Side-chain replacements in an antibody Fv against a Branchiostoma retinoic acid-binding protein homolog

The target is cellular retinoic acid-binding protein 2-like, from Branchiostoma: MTTDFNGKWKLVDSENFDAYLQAVGVNFMIRQLAKAATPRQEVQQNGDNFVIKSSGLQTKVTNFTIGEEFEDDSPIGKVKCTITWKDGKLHTSIEGPRGHMWSEREMREDGRCYLTMSAPNGTTAVRIFARDE

The starting Fv is: VH: EVQLVQSGAEVKKPGASVKVSCKASGYSITYGFFHWVRQAPGQGLEWIGYILLLESIITYARKFQGRVTMTADTSTSTVYMELSSLRSEDTAVYYCARMEVVGYVGLGYWGQGTLVTVSS VL: DVQVTQSPSSLSASVGDRVTITCRSSQSLLGSDGKNLLSWYLHKPGKAPQLLIYEASSRASGVPDRFSGSGSGTDFTLTISSLQPEDFATYYCQQSFLKSYTFGQGTKVEIK

Structure prediction before any mutation:
């Protein structure tokens, strides 16, 4: 089962995000800056091939293919990621310098995209994106 | 291992500008706060400002607003501080220092310092 | 702007002495996560400053146990339990509140 995530998305809400950032070791200064941010994402999905543009003041472009491990630059260092389909959700398995982490991206009935993120110690946050027209 | 290597000493005339470089080894300068701090002879440490590429934020201490410019070049892993309209009281050792985005709040990595002498 | 003031400005001590330096902030340095945004540094002429204590009480990597930090809010203390020959230096506190990173004026620890 797959889901169509194509389009432009903007952050509209977060749950437990500061606690998650603290659990992954992000320092207080950057956590305060992250609270003020309203990031946007543009998803280009063509079969199993994805291009995700994440923008704020600087644009990050991430390319991946479902099932194929890739390396990503992140605030917690270089991480190895594998993204797979799981019951219509994008499941990301992350191996980084601080241990295993995961995230899941899903569409819910309200038409919004929910990104659930889990730190190595089990602390979990949700970021909620709406269509950005 | 993070290391910060600064450019060599400079002698300048009043009214000139100086640009000090700080080359970082180890990993991307995008994920660090790069601070500049100086010490004039007989004086304490004085914070000048920082640059954070991750969020495209540059912050200057009020005293230096209008005279300081901080820039970076990711391709060479180098950050820069330029101070213009130099005066004799700008004679100091200038340090760069790095704070990581992940970790504690504190300046854990320091360059060796660059002496800037402003004399007529 | 947040200001920090150290006391004393200088002191004379012998190897083995207990040394206490204080730092007072013009406003609370306690962040919303319960961490106090104050650091302590050691600085010797001709060398780069060295971080000793971060977040008021945590020792930086490689810093000997004789260095300890304490305090919360506006009042902070650096203690050296048994002064060693390499500890004769100038010590600085620094606040790290979002918009500025103000240093105290320094405390010079001199050999008696």
């Amino acid at each position: 089962m797959t889901t169509d995530f194509n389009g432009k998305w903007k952050l509209v809400d977060s749950e437990n995000f500061d606690a998650y950032l603290q659990a992954v070791g992000v320092n207080f200064m950057i956590r305060q800056l992250a609270k003020a941010a309203t990031p946007r994402q543009e998803v280009q999905q063509n079969g199993d091939n994805f291009v995700i543009k994440s923008s704020g003041l600087q644009t990050k472009v991430t390319n991946f293919t479902i099932g194929e491990e890739f390396e990503d630059d992140s605030p917690i260092g270089k991480v190895k990621c594998t993204i797979t389909w799981k019951d219509g959700k994008l499941h990301t398995s992350i191996e980084g310098p601080r241990g295993h982490m995961w995230s899941e991206r899903e569409m819910r009935e309200d038409g919004r995209c929910y990104l659930t993120m889990s730190a190595p110690n089990g602390t979990t946050a949700v970021r909620i994106f709406a269509r950005d027209e | 291992e993070v290391q910060l290597v600064q450019s060599g000493a400079e002698v300048k005339k009043p009214g000139a500008s100086v640009k000090v470089s700080c080359k970082a080894s180890g990993y991307s300068i995008t994920y660090g706060f790069f601070h500049w701090v100086r010490q004039a002879p007989g004086q304490g440490l004085e914070w000048i400002g920082y640059i954070l590429l991750l969020e495209s934020i540059i912050t200057y201490a009020r005293k230096f607003q209008g005279r300081v410019t901080m820039t970076a070049d990711t391709s060479t892993s180098t950050v820069y501080m330029e101070l213009s309209s130099l005066r004799s009281e700008d004679t100091a050792v200038y340090y760069c220092a790095r704070m990581e985005v992940v970790g504690y709040v504190g300046l854990g990595y320091w360059g060796q310092g660059t002496l800037v002498t402003v004399s007529s | 702007d947040v200001q920090v003031t150290q006391s004393p400005s200088s002191l004379s001590a012998s190897v083995g002495d207990r040394v206490t330096i204080t730092c007072r902030s013009s406003q609370s340095l306690l962040g919303s996560d319960g961490k106090n945004l104050l650091s302590w540094y050691l600085h010797k002429p001709g060398k780069a400053p060295q971080l000793l204590i971060y977040e008021a009480s945590s020792r930086a990597s490689g810093v000997p146990d004789r260095f300890s930090g304490s305090g919360s809010g506006t009042d902070f203390t650096l203690t050296i339990s048994s002064l060693q020959p390499e500890d004769f230096a100038t010590y600085y506190c620094q606040q790290s509140f979002l918009k500025s990173y103000t240093f105290g004026q320094g405390t010079k620890v001199e050999i008696k």

The site centers on a target helix bearing Phe28, Met29, Ile30 and Leu33, and on the Gly25–Asn27 loop leading into it. Target loops at Leu57 and Asp73–Ile76 lie alongside. Binder residues are marked VH or VL and numbered sequentially along each chain; unmarked residues belong to the target. Every structure, gain, loss and neutral result here is estimated by computation, not measured. Each mutant is made from and compared with the baseline, the best design so far.

1. What does VH V102E/VL D33E do to the starting Fv? Prediction: The pair is computed to be unfavorable. In the baseline, VH Val102 of CDR-H3 nestles among Gly25, Val26, Pro75 and Ile76, while VL Asp33 of CDR-L1 touches Phe28 and forms a salt bridge with Arg31. The mutant cannot be placed reliably on the target. Burying a charge in the valine's nonpolar niche is a plausible cause, but the two replacements cannot be judged separately.

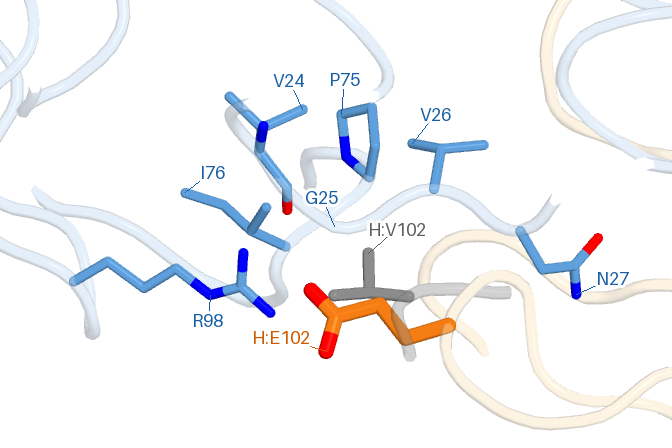
VH V102E is shown with the old side chain gray, the new one orange and target residues, including Gly25, Val26, Pro75 and Ile76, blue. Here and below, any dashes link polar atoms that lie close in one sampled model; the text counts only contacts that most of the models share.

2. How does VH E55L, in CDR-H2, fare? Prediction: It ranks better and becomes the baseline. The glutamate touches only Ile30, whereas leucine also reaches Leu33 and Ala34. A nonpolar side chain probably suits this hydrophobic helix face better than a carboxylate does. Elsewhere, VH Val101 gains contact with Pro75 and gives up a hydrogen bond to Asn27.

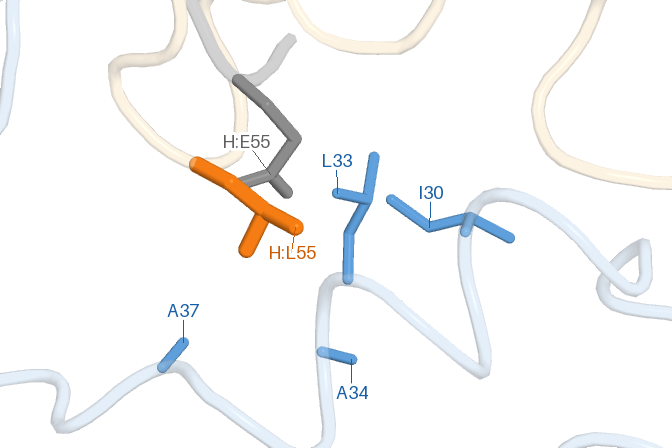
VH E55L is shown beside target Ile30, Leu33, Ala34 and Ala37.

3. What follows from VH G103S, in CDR-H3? Prediction: Predicted binding is reduced. The glycine makes a backbone-to-backbone hydrogen bond with Gly25. Serine's backbone bonds to Asn27 instead, and VH Leu52 picks up Ile30. Glycine allows tight approaches and backbone angles that other residues resist, so adding a side chain may disturb the loop's fit.

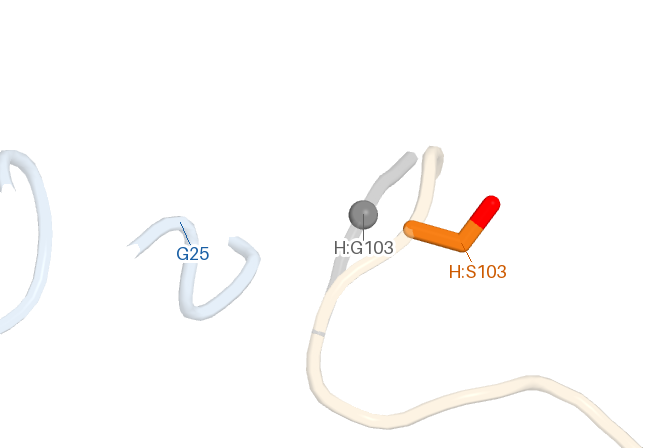
VH G103S is shown with target Gly25.

4. What is the effect of VH Y31K, in CDR-H1? Prediction: The result is a large predicted loss. The tyrosine lies against Asp73, Ser74 and Pro75 and hydrogen-bonds to the Asp73 backbone. With lysine, no dependable model of the complex emerges. Although lysine could in principle pair with aspartate, this loop seems to prefer a broad ring with a polar tip.

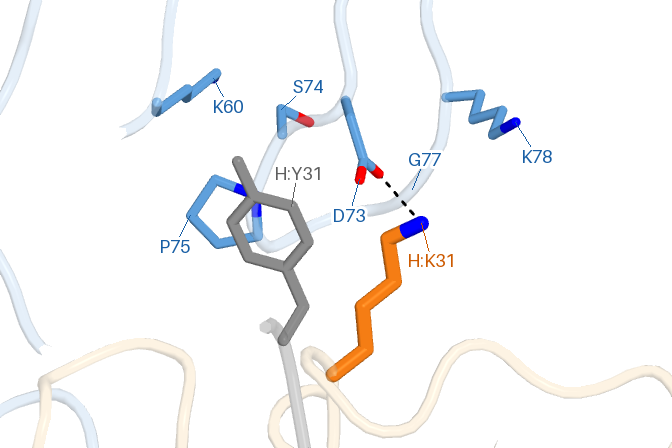
VH Y31K is shown near target Lys60, Asp73, Ser74 and Pro75.

5. How does VH G103L compare with the baseline? Prediction: It ranks worse. Leucine keeps the backbone bond with Gly25, and VH Val101 regains its bond to Asn27, but VH Leu54 and VH Leu55 lose Ile30. A broken Gly25 bond therefore cannot explain both this result and the serine one. A need for glycine's small size or flexibility would fit both.

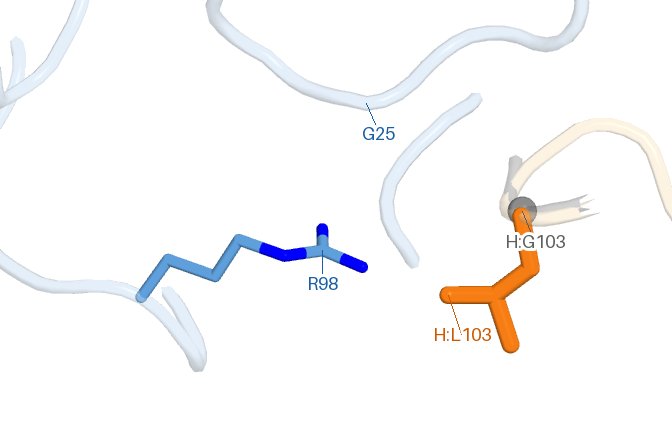
VH G103L is shown with target Gly25 and Arg98.

6. What happens with VL D33I? Prediction: The replacement is computed to be unfavorable. Isoleucine preserves the contact with Phe28 but cannot form aspartate's salt bridge with Arg31, which suggests that the charge is useful here. Meanwhile, VH Leu52 takes over from VH Leu54 against Ile30.

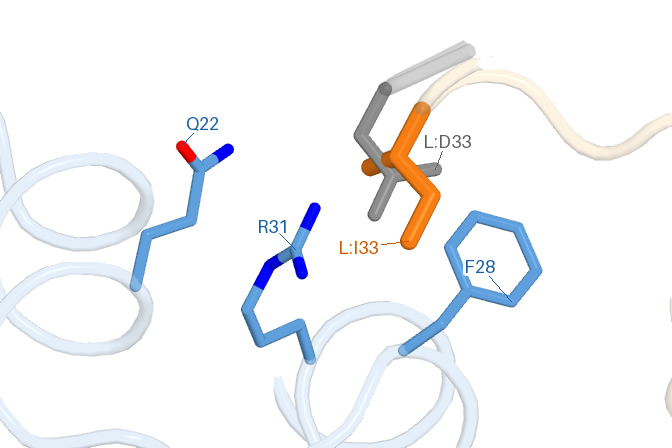
VL D33I is shown among target Gln22, Phe28 and Arg31.

7. Where does VH Y50L/VL D33Y rank? Prediction: It ranks worse than the baseline. VH Tyr50 in CDR-H2 only grazes Leu33, and leucine there finds no lasting partner. VL Tyr33 stays on Phe28 and trades the Arg31 salt bridge for a hydrogen bond to Asp18. VH Val101 adds contacts with Val26 and Asn27, while VH Leu54 and VH Leu55 leave Ile30. The missing salt bridge may matter again, though either replacement could be responsible.

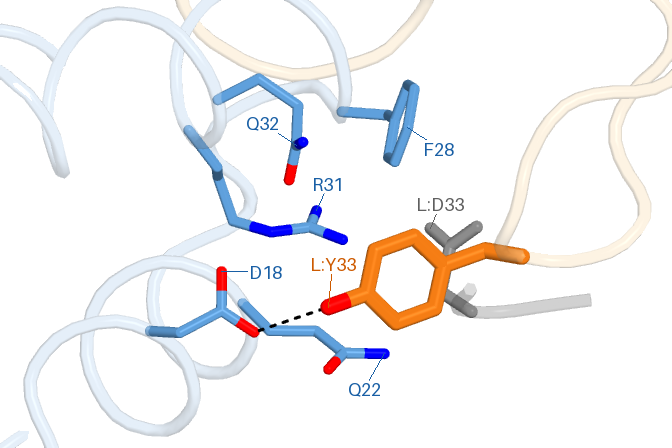
VL D33Y is shown with target Asp18, Phe28 and Arg31.

8. What does VH I51W, in CDR-H2, do? Prediction: Predicted binding is essentially unchanged, and the baseline keeps isoleucine. Either side chain rests on Leu57. Elsewhere, VH Tyr50 gains Met29, VH Leu52 gains Leu33 and VH Val101 adds a bond to Asn27, while VH Leu53 loses Leu57 and VH Leu54 and VH Leu55 lose Ile30. These shifts may roughly cancel.

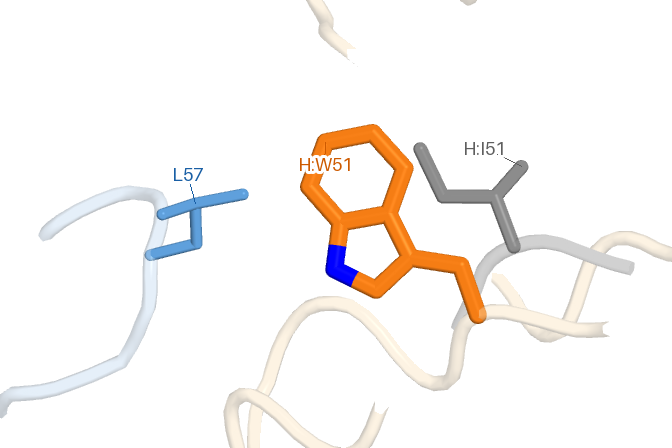
VH I51W is shown next to target Leu57.

9. What comes of VH V102G? Prediction: It is computed to be strongly unfavorable. Glycine removes the side chain that sits between Gly25 and Val26 on one target loop and Pro75 and Ile76 on another, and the mutant's placement becomes uncertain. Together with the glutamate-containing mutant, this suggests that the niche needs nonpolar filling.

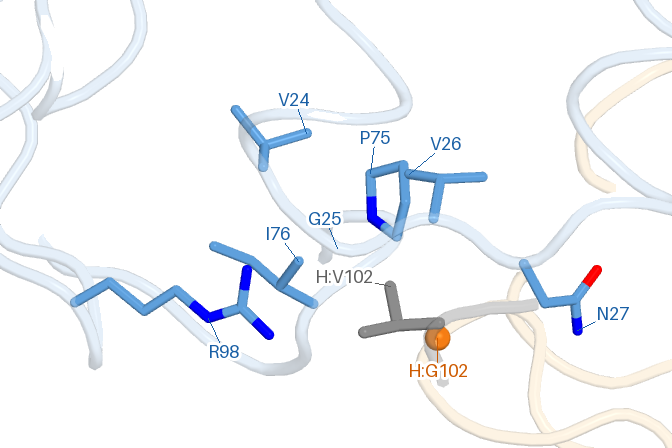
VH V102G is shown amid target Gly25, Val26, Pro75 and Ile76.

10. How does VL L37Y, in CDR-L1, fare? Prediction: It gives a predicted gain and is carried forward. Leucine and tyrosine both contact Phe28, so the local contacts alone do not explain the result, although one aromatic ring may fit better against another. VH Val101 gains Val26 and a bond to Asn27, whereas VH Phe33 loses Met29 and VH Leu54 and VH Leu55 lose Ile30.

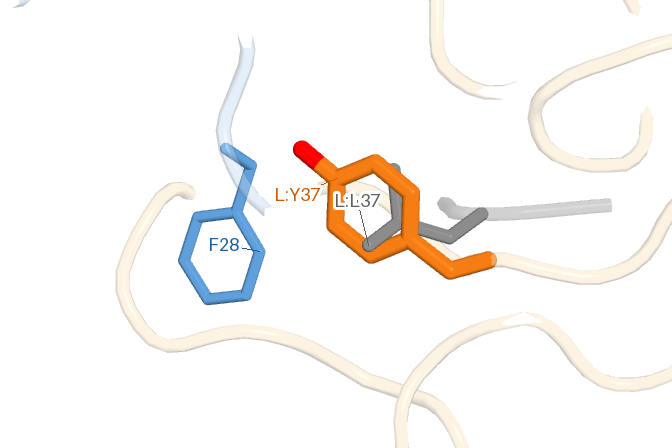
VL L37Y is shown beside target Phe28.

11. What is the effect of VH F33Q/VH L55F? Prediction: Predicted binding is improved, and both replacements enter the baseline. In CDR-H1, VH Gln33 keeps the former phenylalanine's contact with Ile30 but not with Leu33. VH Phe55 retains leucine's Leu33 and Ala34 and extends to Ile30 and Ala37. VH Met99 gains Ile30, VH Val102 gains Val26, and VL Tyr37 succeeds VL Tyr101 on Met29. Wider coverage of the helix may help, but neither replacement can be credited alone.

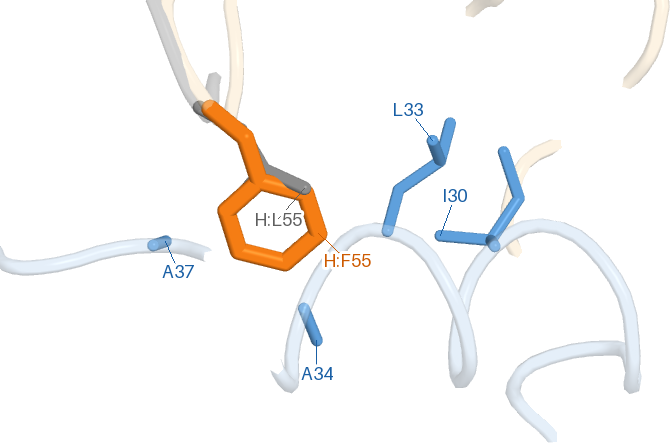
VH L55F is shown with target Ile30, Leu33, Ala34 and Ala37.

12. What follows from VH V101A/VL F97K? Prediction: The mutant ranks far worse. In CDR-H3, alanine keeps valine's hydrogen bonds with Asn27 and its contact with Ile30, but no longer reaches Val26. In CDR-L3, phenylalanine lies against Met29, which lysine merely brushes. VH Val102 also loses Val26, and VL Leu98 loses Gln32. Thinner nonpolar packing is a likely cause, with each replacement's share unknown.

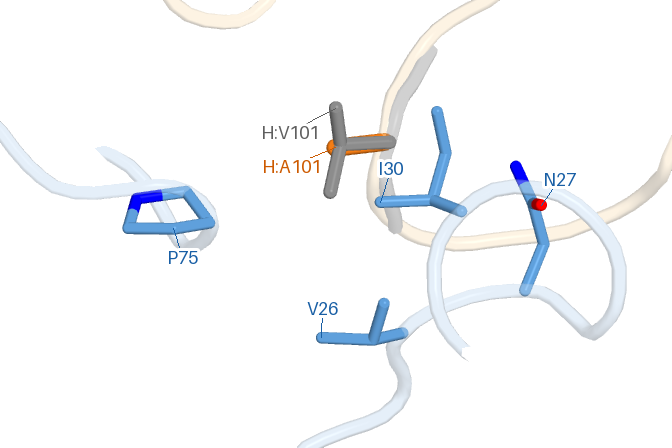
VH V101A is shown near target Val26, Asn27, Ile30 and Pro75.

13. How does VH G103T/VL S96L compare? Prediction: This pair brings a predicted loss. Like serine before it, VH Thr103 exchanges the backbone bond with Gly25 for one to Asn27. VL position 96, in CDR-L3, makes only glancing contact with Met29 before and after, and VL Leu98 loses Gln32. The outcome fits a preference for VH Gly103, although the VL replacement may contribute.

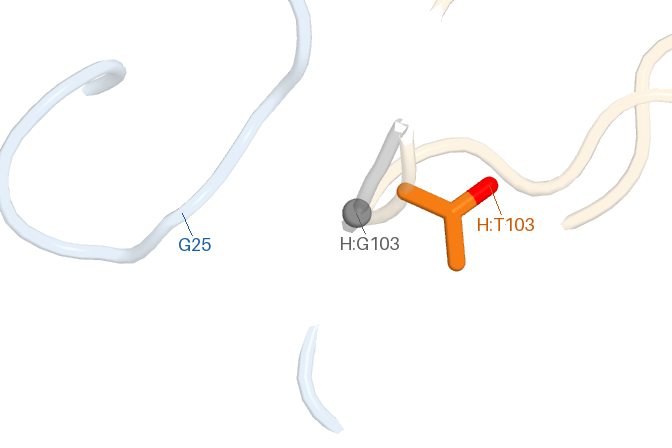
VH G103T is shown with target Gly25.

14. What happens with VH F55M? Prediction: Predicted binding is reduced. Methionine holds Leu33 and Ala34 but gives up Ile30 and Ala37, and a new hydrogen bond from VH Tyr31 to Lys60 does not appear to compensate. A broad, rigid ring probably covers this helix face better than a slender, flexible chain.

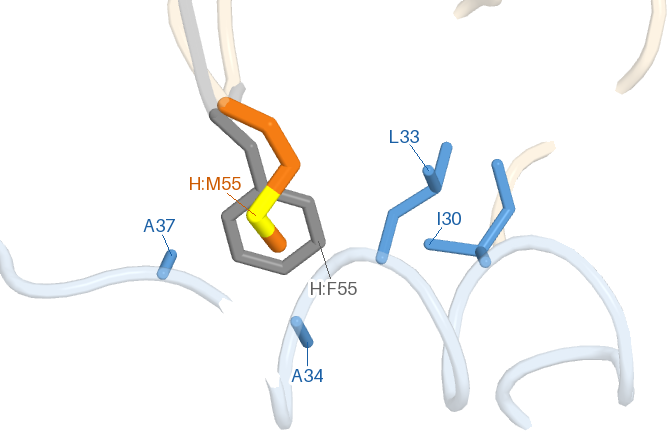
VH F55M is shown beside target Ile30, Leu33, Ala34 and Ala37.

The best design overall is mutant 11, which differs from the start by VH F33Q/VH E55F/VL L37Y. It ranks far better than the starting Fv, and its interface is modelled with confidence.

Its sequence is: VH: EVQLVQSGAEVKKPGASVKVSCKASGYSITYGQFHWVRQAPGQGLEWIGYILLLFSIITYARKFQGRVTMTADTSTSTVYMELSSLRSEDTAVYYCARMEVVGYVGLGYWGQGTLVTVSS VL: DVQVTQSPSSLSASVGDRVTITCRSSQSLLGSDGKNYLSWYLHKPGKAPQLLIYEASSRASGVPDRFSGSGSGTDFTLTISSLQPEDFATYYCQQSFLKSYTFGQGTKVEIK

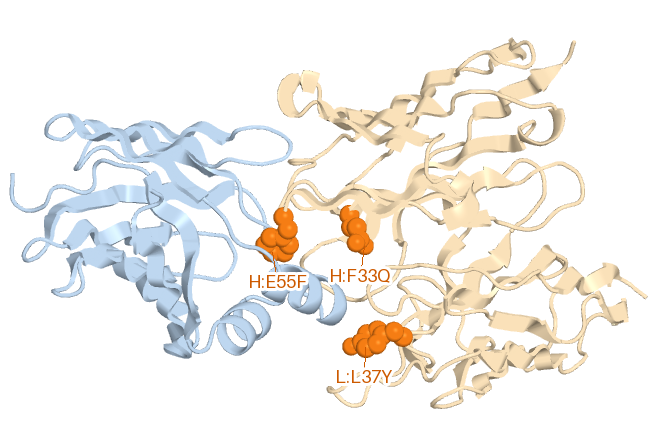
The whole final complex is shown with the target pale blue, the binder pale orange and the side chains that differ from the start as orange spheres.

Against this target, the predictions favor aromatic cover for the helix, with VH Phe55 across Ile30, Leu33, Ala34 and Ala37, and VL Tyr37 on Phe28 and Met29. They also favor tyrosine at VH 31 against the Asp73–Pro75 loop. In CDR-H3, whose backbone bonds to Gly25 and Asn27, they favor a nonpolar valine at VH 102 and glycine at VH 103. Support for VH Val101, VL Phe97 and VH Gln33 comes only from paired replacements. Aspartate is preferred at VL 33, although its Arg31 salt bridge is not among the final model's contacts, and VH 51 accepts isoleucine or tryptophan against Leu57. The predictions argue against lysine at VH 31, glutamate or methionine at VH 55, an emptied niche at VH 102 and an added side chain at VH 103.